Target, the lipoyl-binding domain-containing protein of Lentilactobacillus senioris (possibly a single domain of it): MNEVDGVTTIGLSQTGRDEFGNISFATLPKVDSTLAEGDTLLNIEADKAVSDLATPIAGKVIEINQELKANPDLLNSDDQGISWIAKIKA

Starting minibinder: SKKAQKERLQAIGREHRLAMKAKIKELLDKKSLEELKKILYSMFKNFLKKNGIDENSEDEDVREHIEGERNFIPFMLRKAAEEKARRAAARNQ

Predicted starting complex, target first:
Amino acid sequence: MNEVDGVTTIGLSQTGRDEFGNISFATLPKVDSTLAEGDTLLNIEADKAVSDLATPIAGKVIEINQELKANPDLLNSDDQGISWIAKIKA
Amino acid sequence: SKKAQKERLQAIGREHRLAMKAKIKELLDKKSLEELKKILYSMFKNFLKKNGIDENSEDEDVREHIEGERNFIPFMLRKAAEEKARRAAARNQ
Repeated sequence: MNEVDGVTTIGLSQTGRDEFGNISFATLPKVDSTLAEGDTLLNIEADKAVSDLATPIAGKVIEINQELKANPDLLNSDDQGISWIAKIKA
Repeated sequence: SKKAQKERLQAIGREHRLAMKAKIKELLDKKSLEELKKILYSMFKNFLKKNGIDENSEDEDVREHIEGERNFIPFMLRKAAEEKARRAAARNQ
């Protein structure tokens, strides 16, 4: 998680990426939706698991990584500039 | 209810994606990528028809879910292309 000007960028941790294996499908949050802490940020379908991942912080989703819509396997990348999920403003 | 509709879409979508994965596994060595593409899009059209889904639905949740299922096809074709290349390389060694 990175925060700039009250905006936090959310992505998977390395531990989370290892737990899932190869990711083949993801359901992304809607831009402009408001999430409470613990609400589902995204659903992931992968080799080892299907999981609902909760947001670590409450706030409004102001941006999503549109590349994940057709390329959910980018979530497996160690490069946060590629694998980020959403930007949330608290 | 919106919750019940969302859960139904998620469940039928997962079954559909599993069927596509199985079909690719079955046909990878038997069909070209172009043939696989036609098969997957046919499966997608049948999925919409079988479940009574209008891809132009006024319900934004339905449209977004269907767009996700549509995007799964080019993803599966990229993975199929990569696997065909790996198998071709292995056979030539």

All structures and outcomes described here were computed, and none rests on a binding measurement.

## Trial 1: R14Q

The R14Q variant, modelled with the target, appeared to be a much weaker binder than the starting design, which remained the reference. R14, in binder helix 1, had only grazed target E45 and V50, yet the variant could not be placed reliably. Losing a positive charge near the acidic E45 may have contributed, although such light contact hardly explained the size of the effect.

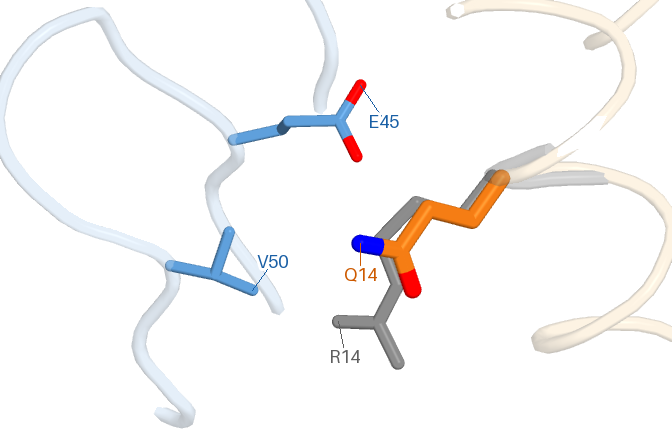
R14Q overlaid on the earlier design's pose near target E45 and V50, with the old side chain in gray, the new one in orange and target residues in blue. The close-ups each come from a single predicted structure, whose polar contacts are dashed; only those that persist from model to model count as bonds in the text.

## Trial 2: F72D

The binder was altered by F72D, and its predicted grip loosened greatly. F72, in helix 3, had rested against target S24, whereas the variant had no dependable binding position. Aspartate probably failed to fill the ring's space and would be costly to shield from water. The reference was unchanged.

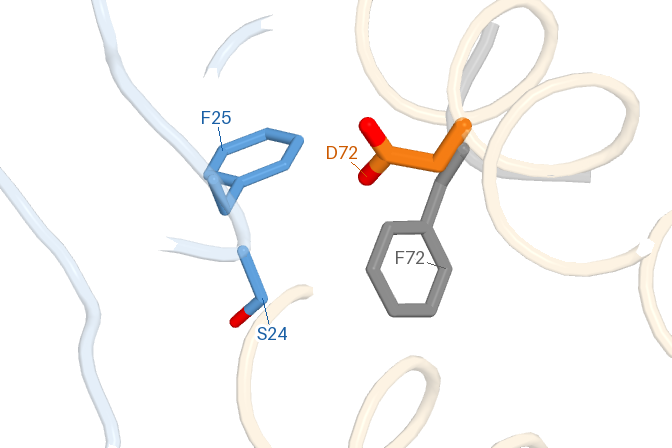
F72D superimposed on the earlier pose, beside target S24 and F25.

## Trial 3: R14Q/M20Q/E69Q

R14Q/M20Q/E69Q gave a predicted improvement and became the reference. In helix 1, Q14 hydrogen-bonded to target N43 and lay against E45, replacing the arginine's marginal contacts; glutamine and asparagine can pair through their amides. Position 20, in the same helix, made no persistent target contact before or after, and position 69 in helix 3 lost a faint contact with target F25. Since R14Q alone had fared badly, the gain apparently depended on one or both accompanying substitutions, for reasons the contacts did not reveal.

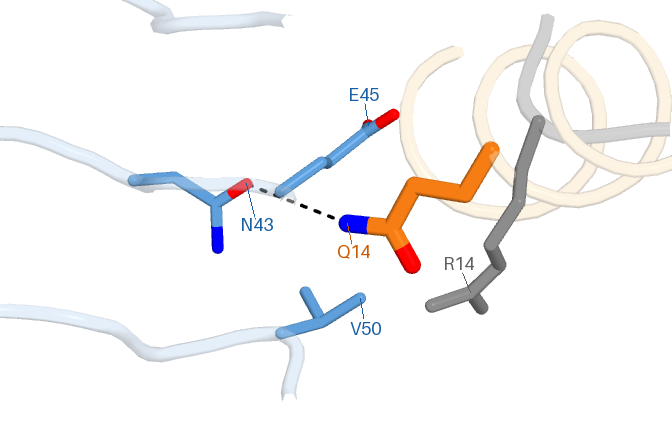
R14Q with target N43, E45 and V50.

## Trial 4: F75H

Modelling indicated that F75H bound far more weakly than the reference, and it was not kept. F75, in helix 3, had covered target S24, P72 and D73, but the variant's placement was uncertain. Histidine is smaller and more polar than phenylalanine, and probably made a poorer partner for the nonpolar ring of target P72.

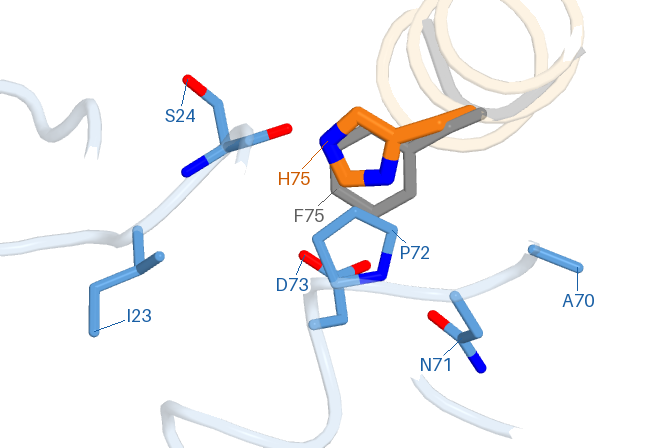
F75H among target I23, S24, A70, N71, P72 and D73.

## Trial 5: Q14W/K21Q/F75L

Introducing Q14W/K21Q/F75L sharply loosened the predicted grip, and the reference stood. No reliable complex emerged. Tryptophan added bulk where Q14 had met target N43 and E45, K21Q in helix 1 shortened and neutralized a hydrogen-bond donor to target S24, and leucine replaced the flat F75 ring with a branched chain. Any of these could have been responsible.

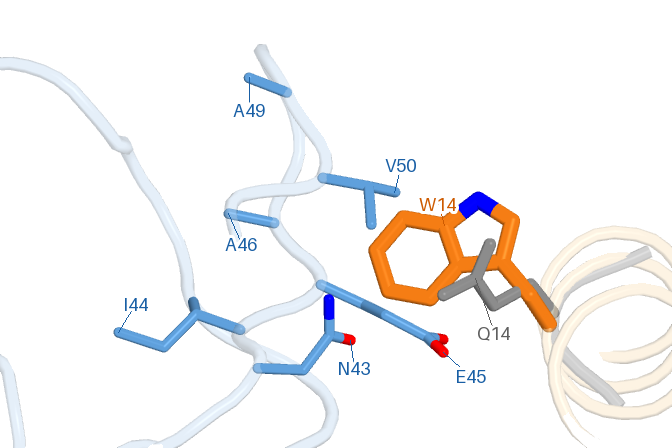
Q14W overlaid on the earlier pose, with target N43, I44, E45, A46, A49 and V50.

## Trial 6: E60D/G68Q/N71Y

For E60D/G68Q/N71Y, all in helix 3, the prediction was an impairment, so the set was discarded. Binder E60 had formed a salt bridge with target K30, which the shorter D60 only brushed. Q68 pressed against target F25 more fully than glycine had, and Y71 retained the asparagine's contacts with target K69 and A70. Meanwhile, binder F72 lost contact with target S24. The added bulk may have displaced the helix, but that effect could not be separated from the lost charge pair.

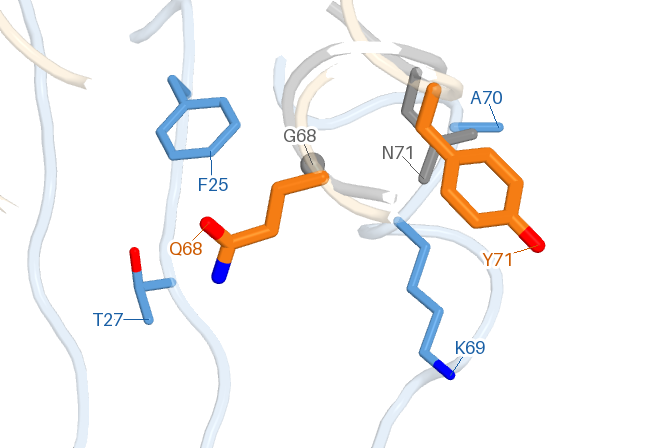
N71Y and G68Q with target F25, T27, K69 and A70.

## Trial 7: D61G

The D61G variant appeared much weaker in the modelled complex and was rejected. D61, in helix 3, had formed a salt bridge with target K30, whereas glycine made no lasting contact. The hydrogen bond from binder Q14 to target N43 also disappeared, as did the contact of binder N71 with target K69. These wider losses suggested that D61 helped position the whole binder, although glycine may also have destabilized the helix.

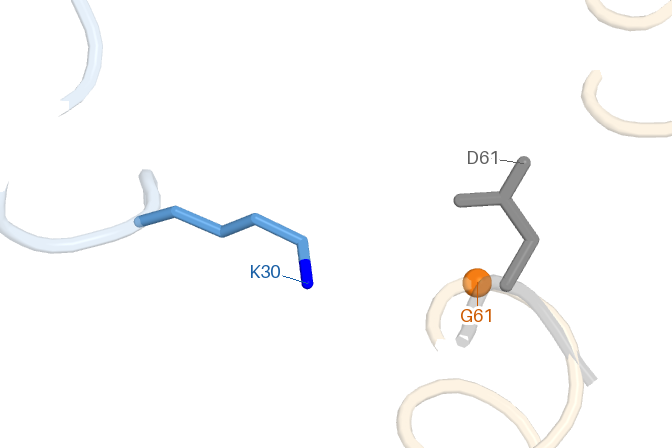
D61G beside target K30.

## Trial 8: Q14N/E67M/F75Y

With Q14N/E67M/F75Y, the computed hold on the target weakened greatly, and the reference was retained. The variant had no well-defined binding position. Asparagine shortened the reach of residue 14 toward target N43, methionine removed a helix 3 acid that had skimmed target K69, and tyrosine added a hydroxyl to the ring lying over target S24, P72 and D73. Their individual costs were unresolved.

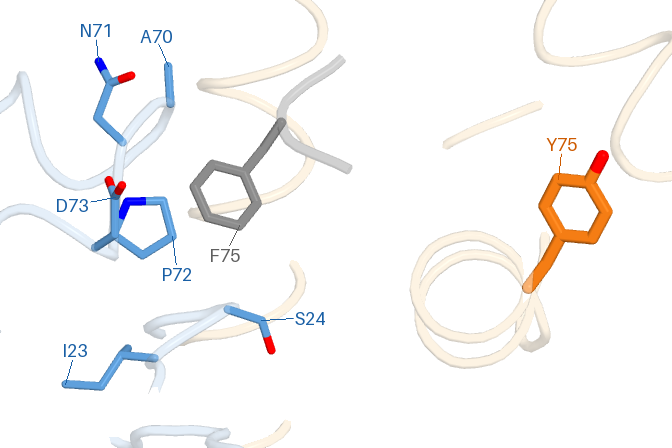
F75Y superimposed on the earlier pose, with target I23, S24, A70, N71, P72 and D73.

## Trial 9: R17M/D61G/F75K

A large impairment was predicted for R17M/D61G/F75K, which was not carried forward. R17, in helix 1, had lain against target F25 while forming a salt bridge with E45, a pairing unavailable to methionine. D61G removed an acidic partner of target K30, and F75K exchanged a broad ring for a flexible, charged chain. The variant could not be positioned reliably. D61G had been very damaging alone, so little could be concluded about the other substitutions.

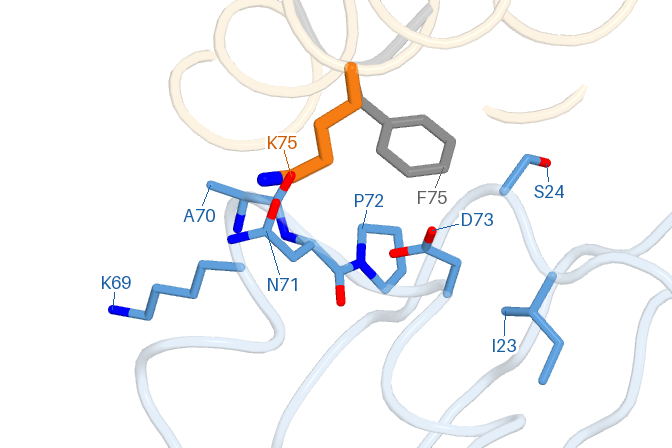
F75K overlaid on the earlier pose, with target I23, S24, K69, A70, N71, P72 and D73.

## Trial 10: I66V

I66V produced a seemingly weaker binder in the model and was dropped. Neither residue at this helix 3 position made sustained contact with the target, but binder N71 lost its contact with target K69. Removing a methyl group may have altered packing within the binder and thereby shifted the interface.

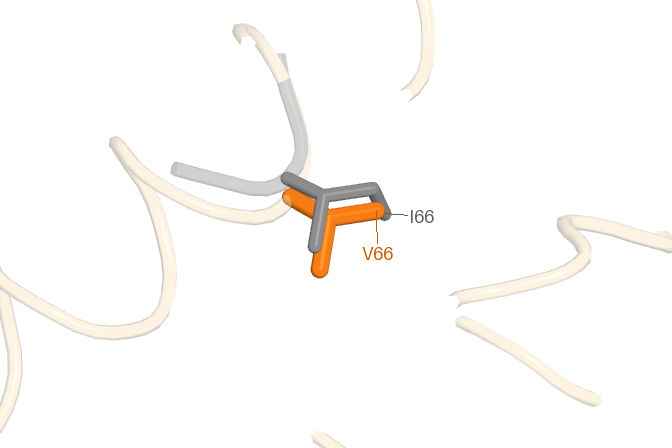
I66V, with no target residue near enough to be drawn.

## Trial 11: E64R/G68D/F72M

Helix 3 was altered by E64R/G68D/F72M, and the predicted grip became far looser, leaving the reference in place. The modelled arrangement was unreliable. E64R replaced a salt-bridge partner of target K30 with a like charge, G68D put an acid beside the nonpolar target F25, and F72M removed a ring that had contacted both S24 and F25. Each was plausibly unfavorable, but none was isolated.

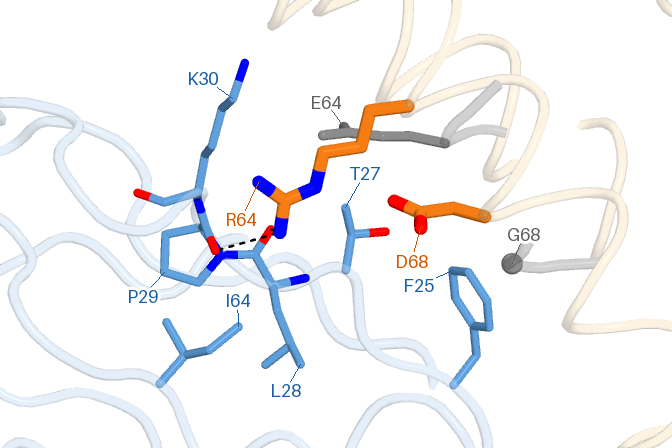
E64R and G68D with target F25, T27, L28, P29, K30 and I64.

## Trial 12: Q14R/E64D/F75Y

Q14R/E64D/F75Y brought a severe predicted impairment and was not adopted. No convincing complex was obtained. Restoring arginine removed the amide that had bonded to target N43, aspartate shortened the acid facing target K30, and tyrosine again placed a hydroxyl near target P72 and D73. F75Y was shared with trial 8, which cast suspicion on it without establishing it as the cause.

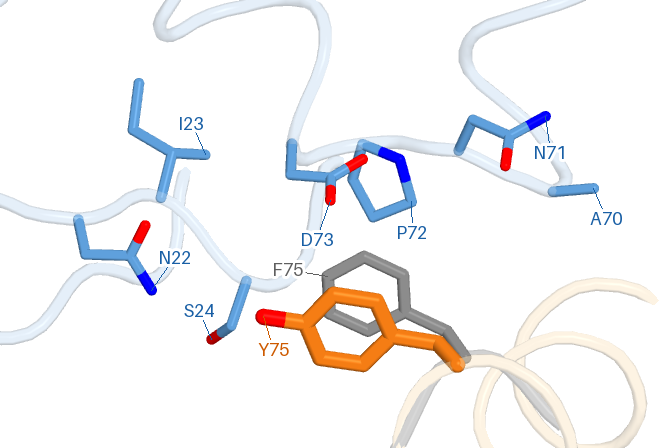
F75Y with target N22, I23, S24, A70, N71, P72 and D73.

## Trial 13: H65L

The H65L variant appeared to be a stronger binder in the model and became the reference. Neither histidine nor leucine at this helix 3 position engaged the target consistently, but binder Q14 gained a contact with target V50. Leucine favors helices and packs well against nonpolar groups, so the benefit may have come indirectly from a better-supported fold.

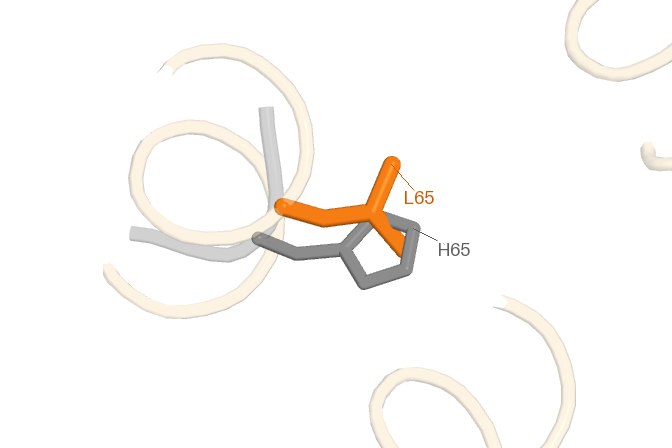
H65L, with no target residue within drawing range.

## Trial 14: E67R

After the E67R substitution, the predicted grip was greatly loosened, and the reference was kept. In that reference, E67 of helix 3 formed a salt bridge with target K69; the variant had no trustworthy placement. Reversing the charge probably turned an attraction to the lysine into repulsion.

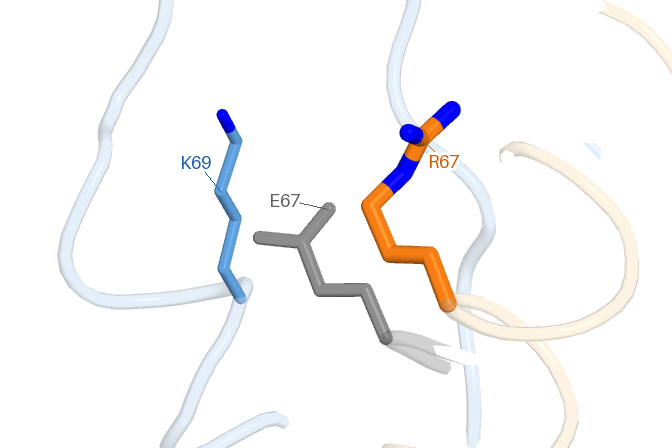
E67R beside target K69.

## Trial 15: E64K/E67P/N71H

The prediction for E64K/E67P/N71H was a large impairment, and the set was rejected. Its binding position was indeterminate. Lysine at 64 would oppose target K30, while proline at 67 removed the partner of target K69 and could distort helix 3. Histidine replaced the compact asparagine that had rested against target K69 and A70. The loss could not be assigned to any one substitution.

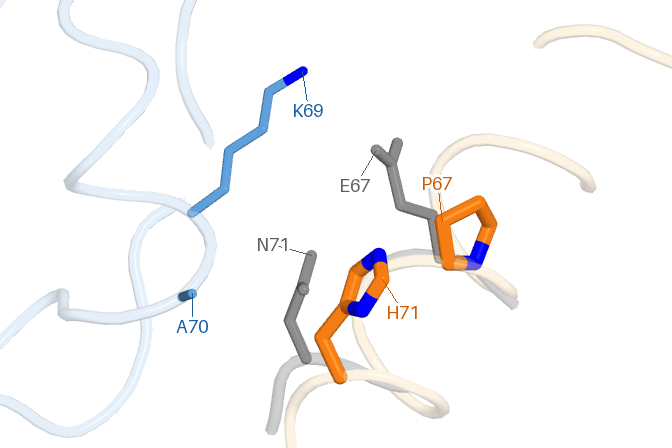
N71H and E67P superimposed on the earlier pose, with target K69 and A70.

## Trial 16: K6Y/R63K/P74Q

Modelled with the target, K6Y/R63K/P74Q seemed a stronger binder and became the reference. Y6, in helix 1, lightly touched target T27 and K30, where lysine had made no persistent contact. Positions 63 and 74 in helix 3 had no stable target contacts before or after. Removing a positive charge near target K30, or a proline from the helix, may have helped, but neither was tested alone. The salt bridge from binder E67 to target K69 was lost, suggesting that it was dispensable here.

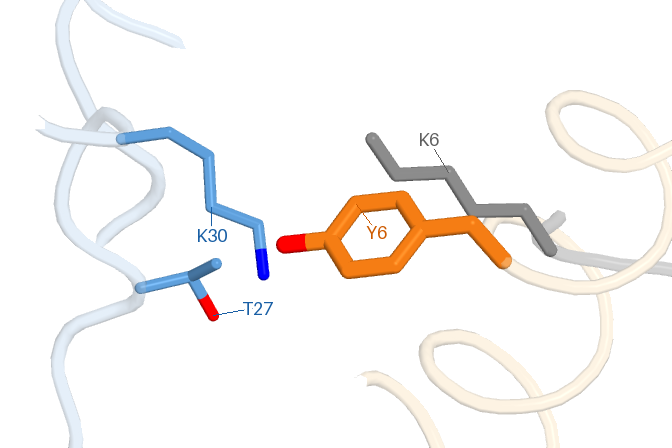
K6Y with target T27 and K30.

## Trial 17: G68M/F75H/R78D

G68M/F75H/R78D, all in helix 3, greatly loosened the modelled grip and was discarded. R78 had hydrogen-bonded to target N71 and the backbone of A70, whereas the short, acidic D78 contacted neither. H75 stayed against target S24 and bonded to the I23 backbone, but gave up the phenylalanine's contacts with target N71, P72 and D73. M68 reached target F25 and K69, where glycine had only grazed F25.

Elsewhere, binder Q14 gained a hydrogen bond to target E45, binder N71 bonded to the target K69 backbone, and binder M76 met target S24. These additions apparently could not offset the losses around target residues 70 to 73, consistent with the poor result for F75H alone.

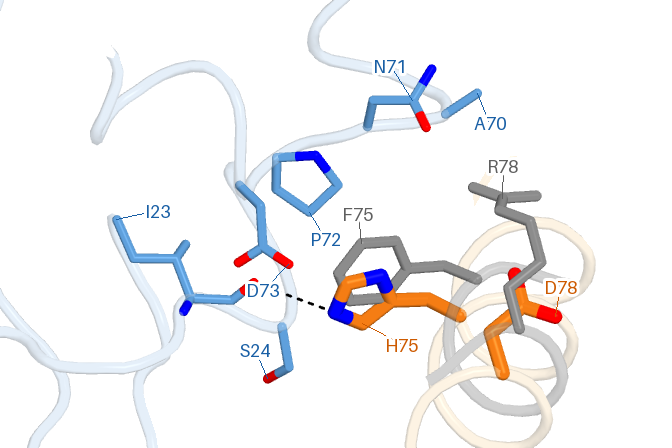
F75H and R78D with target I23, S24, A70, N71, P72 and D73.

## Trial 18: R17E

R17E led to a large predicted impairment, and the reference was unchanged. R17, in helix 1, had combined contact with target F25 and a salt bridge to E45, whereas the variant could not be placed with any certainty. Glutamate probably repelled E45 and offered less surface to the aromatic ring.

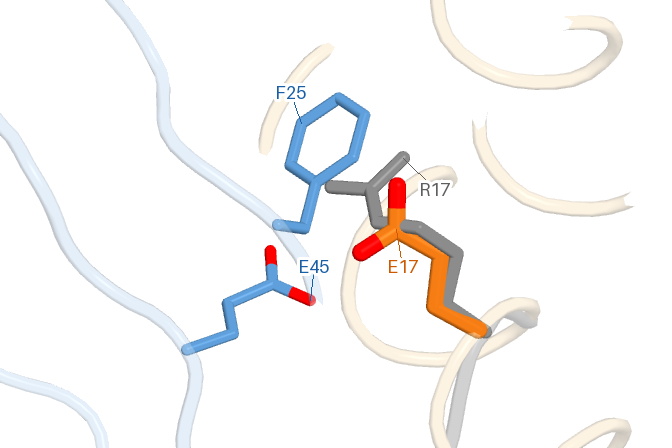
R17E overlaid on the earlier pose, with target F25 and E45.

## Trial 19: Q10L/L36I/E64D

The Q10L/L36I/E64D variant was predicted to bind about as well as the reference and did not replace it. L10, in helix 1, settled against target T27, which glutamine had only brushed. Position 36 in helix 2 remained without lasting target contact. D64 preserved the salt bridge to target K30, suggesting that a shorter acid could serve, although opposing effects among the substitutions could not be excluded.

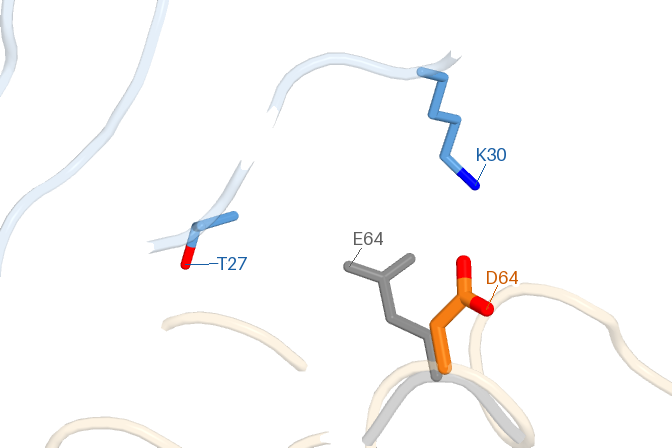
E64D with target T27 and K30.

## Best design and target preferences

The best design came from trial 16 and carried K6Y/R14Q/M20Q/R63K/H65L/E69Q/P74Q. It was predicted to bind far better than the starting design, with a confidently modelled interface.

Final sequence: SKKAQYERLQAIGQEHRLAQKAKIKELLDKKSLEELKKILYSMFKNFLKKNGIDENSEDEDVKELIEGQRNFIQFMLRKAAEEKARRAAARNQ

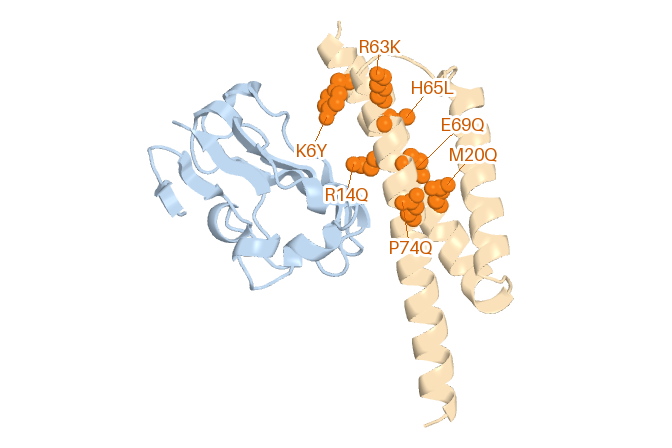
The final complex, with the target in pale blue, the binder in pale orange and side chains differing from the start as orange spheres.

The predictions favored an interface carried by binder helices 1 and 3, with phenylalanine at 72 against target S24 and F25, and at 75 across target S24, N71, P72 and D73. Smaller, more polar replacements at either position fared badly alone, and every variant that changed F75 was much worse.

Around these rings, the predictions favored complementary charges: R17 against target E45 and F25, and acids at 61 and 64 facing target K30. Binder K21 and R78 supplied hydrogen bonds to target S24 and to A70 and N71, respectively, while binder N71 rested on target K69 and A70, and K79 paired with target D73. These last four positions were never varied alone. Q14 lay against target E45 and V50 in the final model, but glutamine was favored only once accompanied by M20Q/E69Q.

Away from direct contact, the predictions preferred leucine to histidine at 65 and isoleucine to valine at 66. They argued against an acid at 17, glycine at 61, positive charge at 67 and, less conclusively, at 64, and against gaining peripheral contacts at the expense of those made by F72, F75 and R78.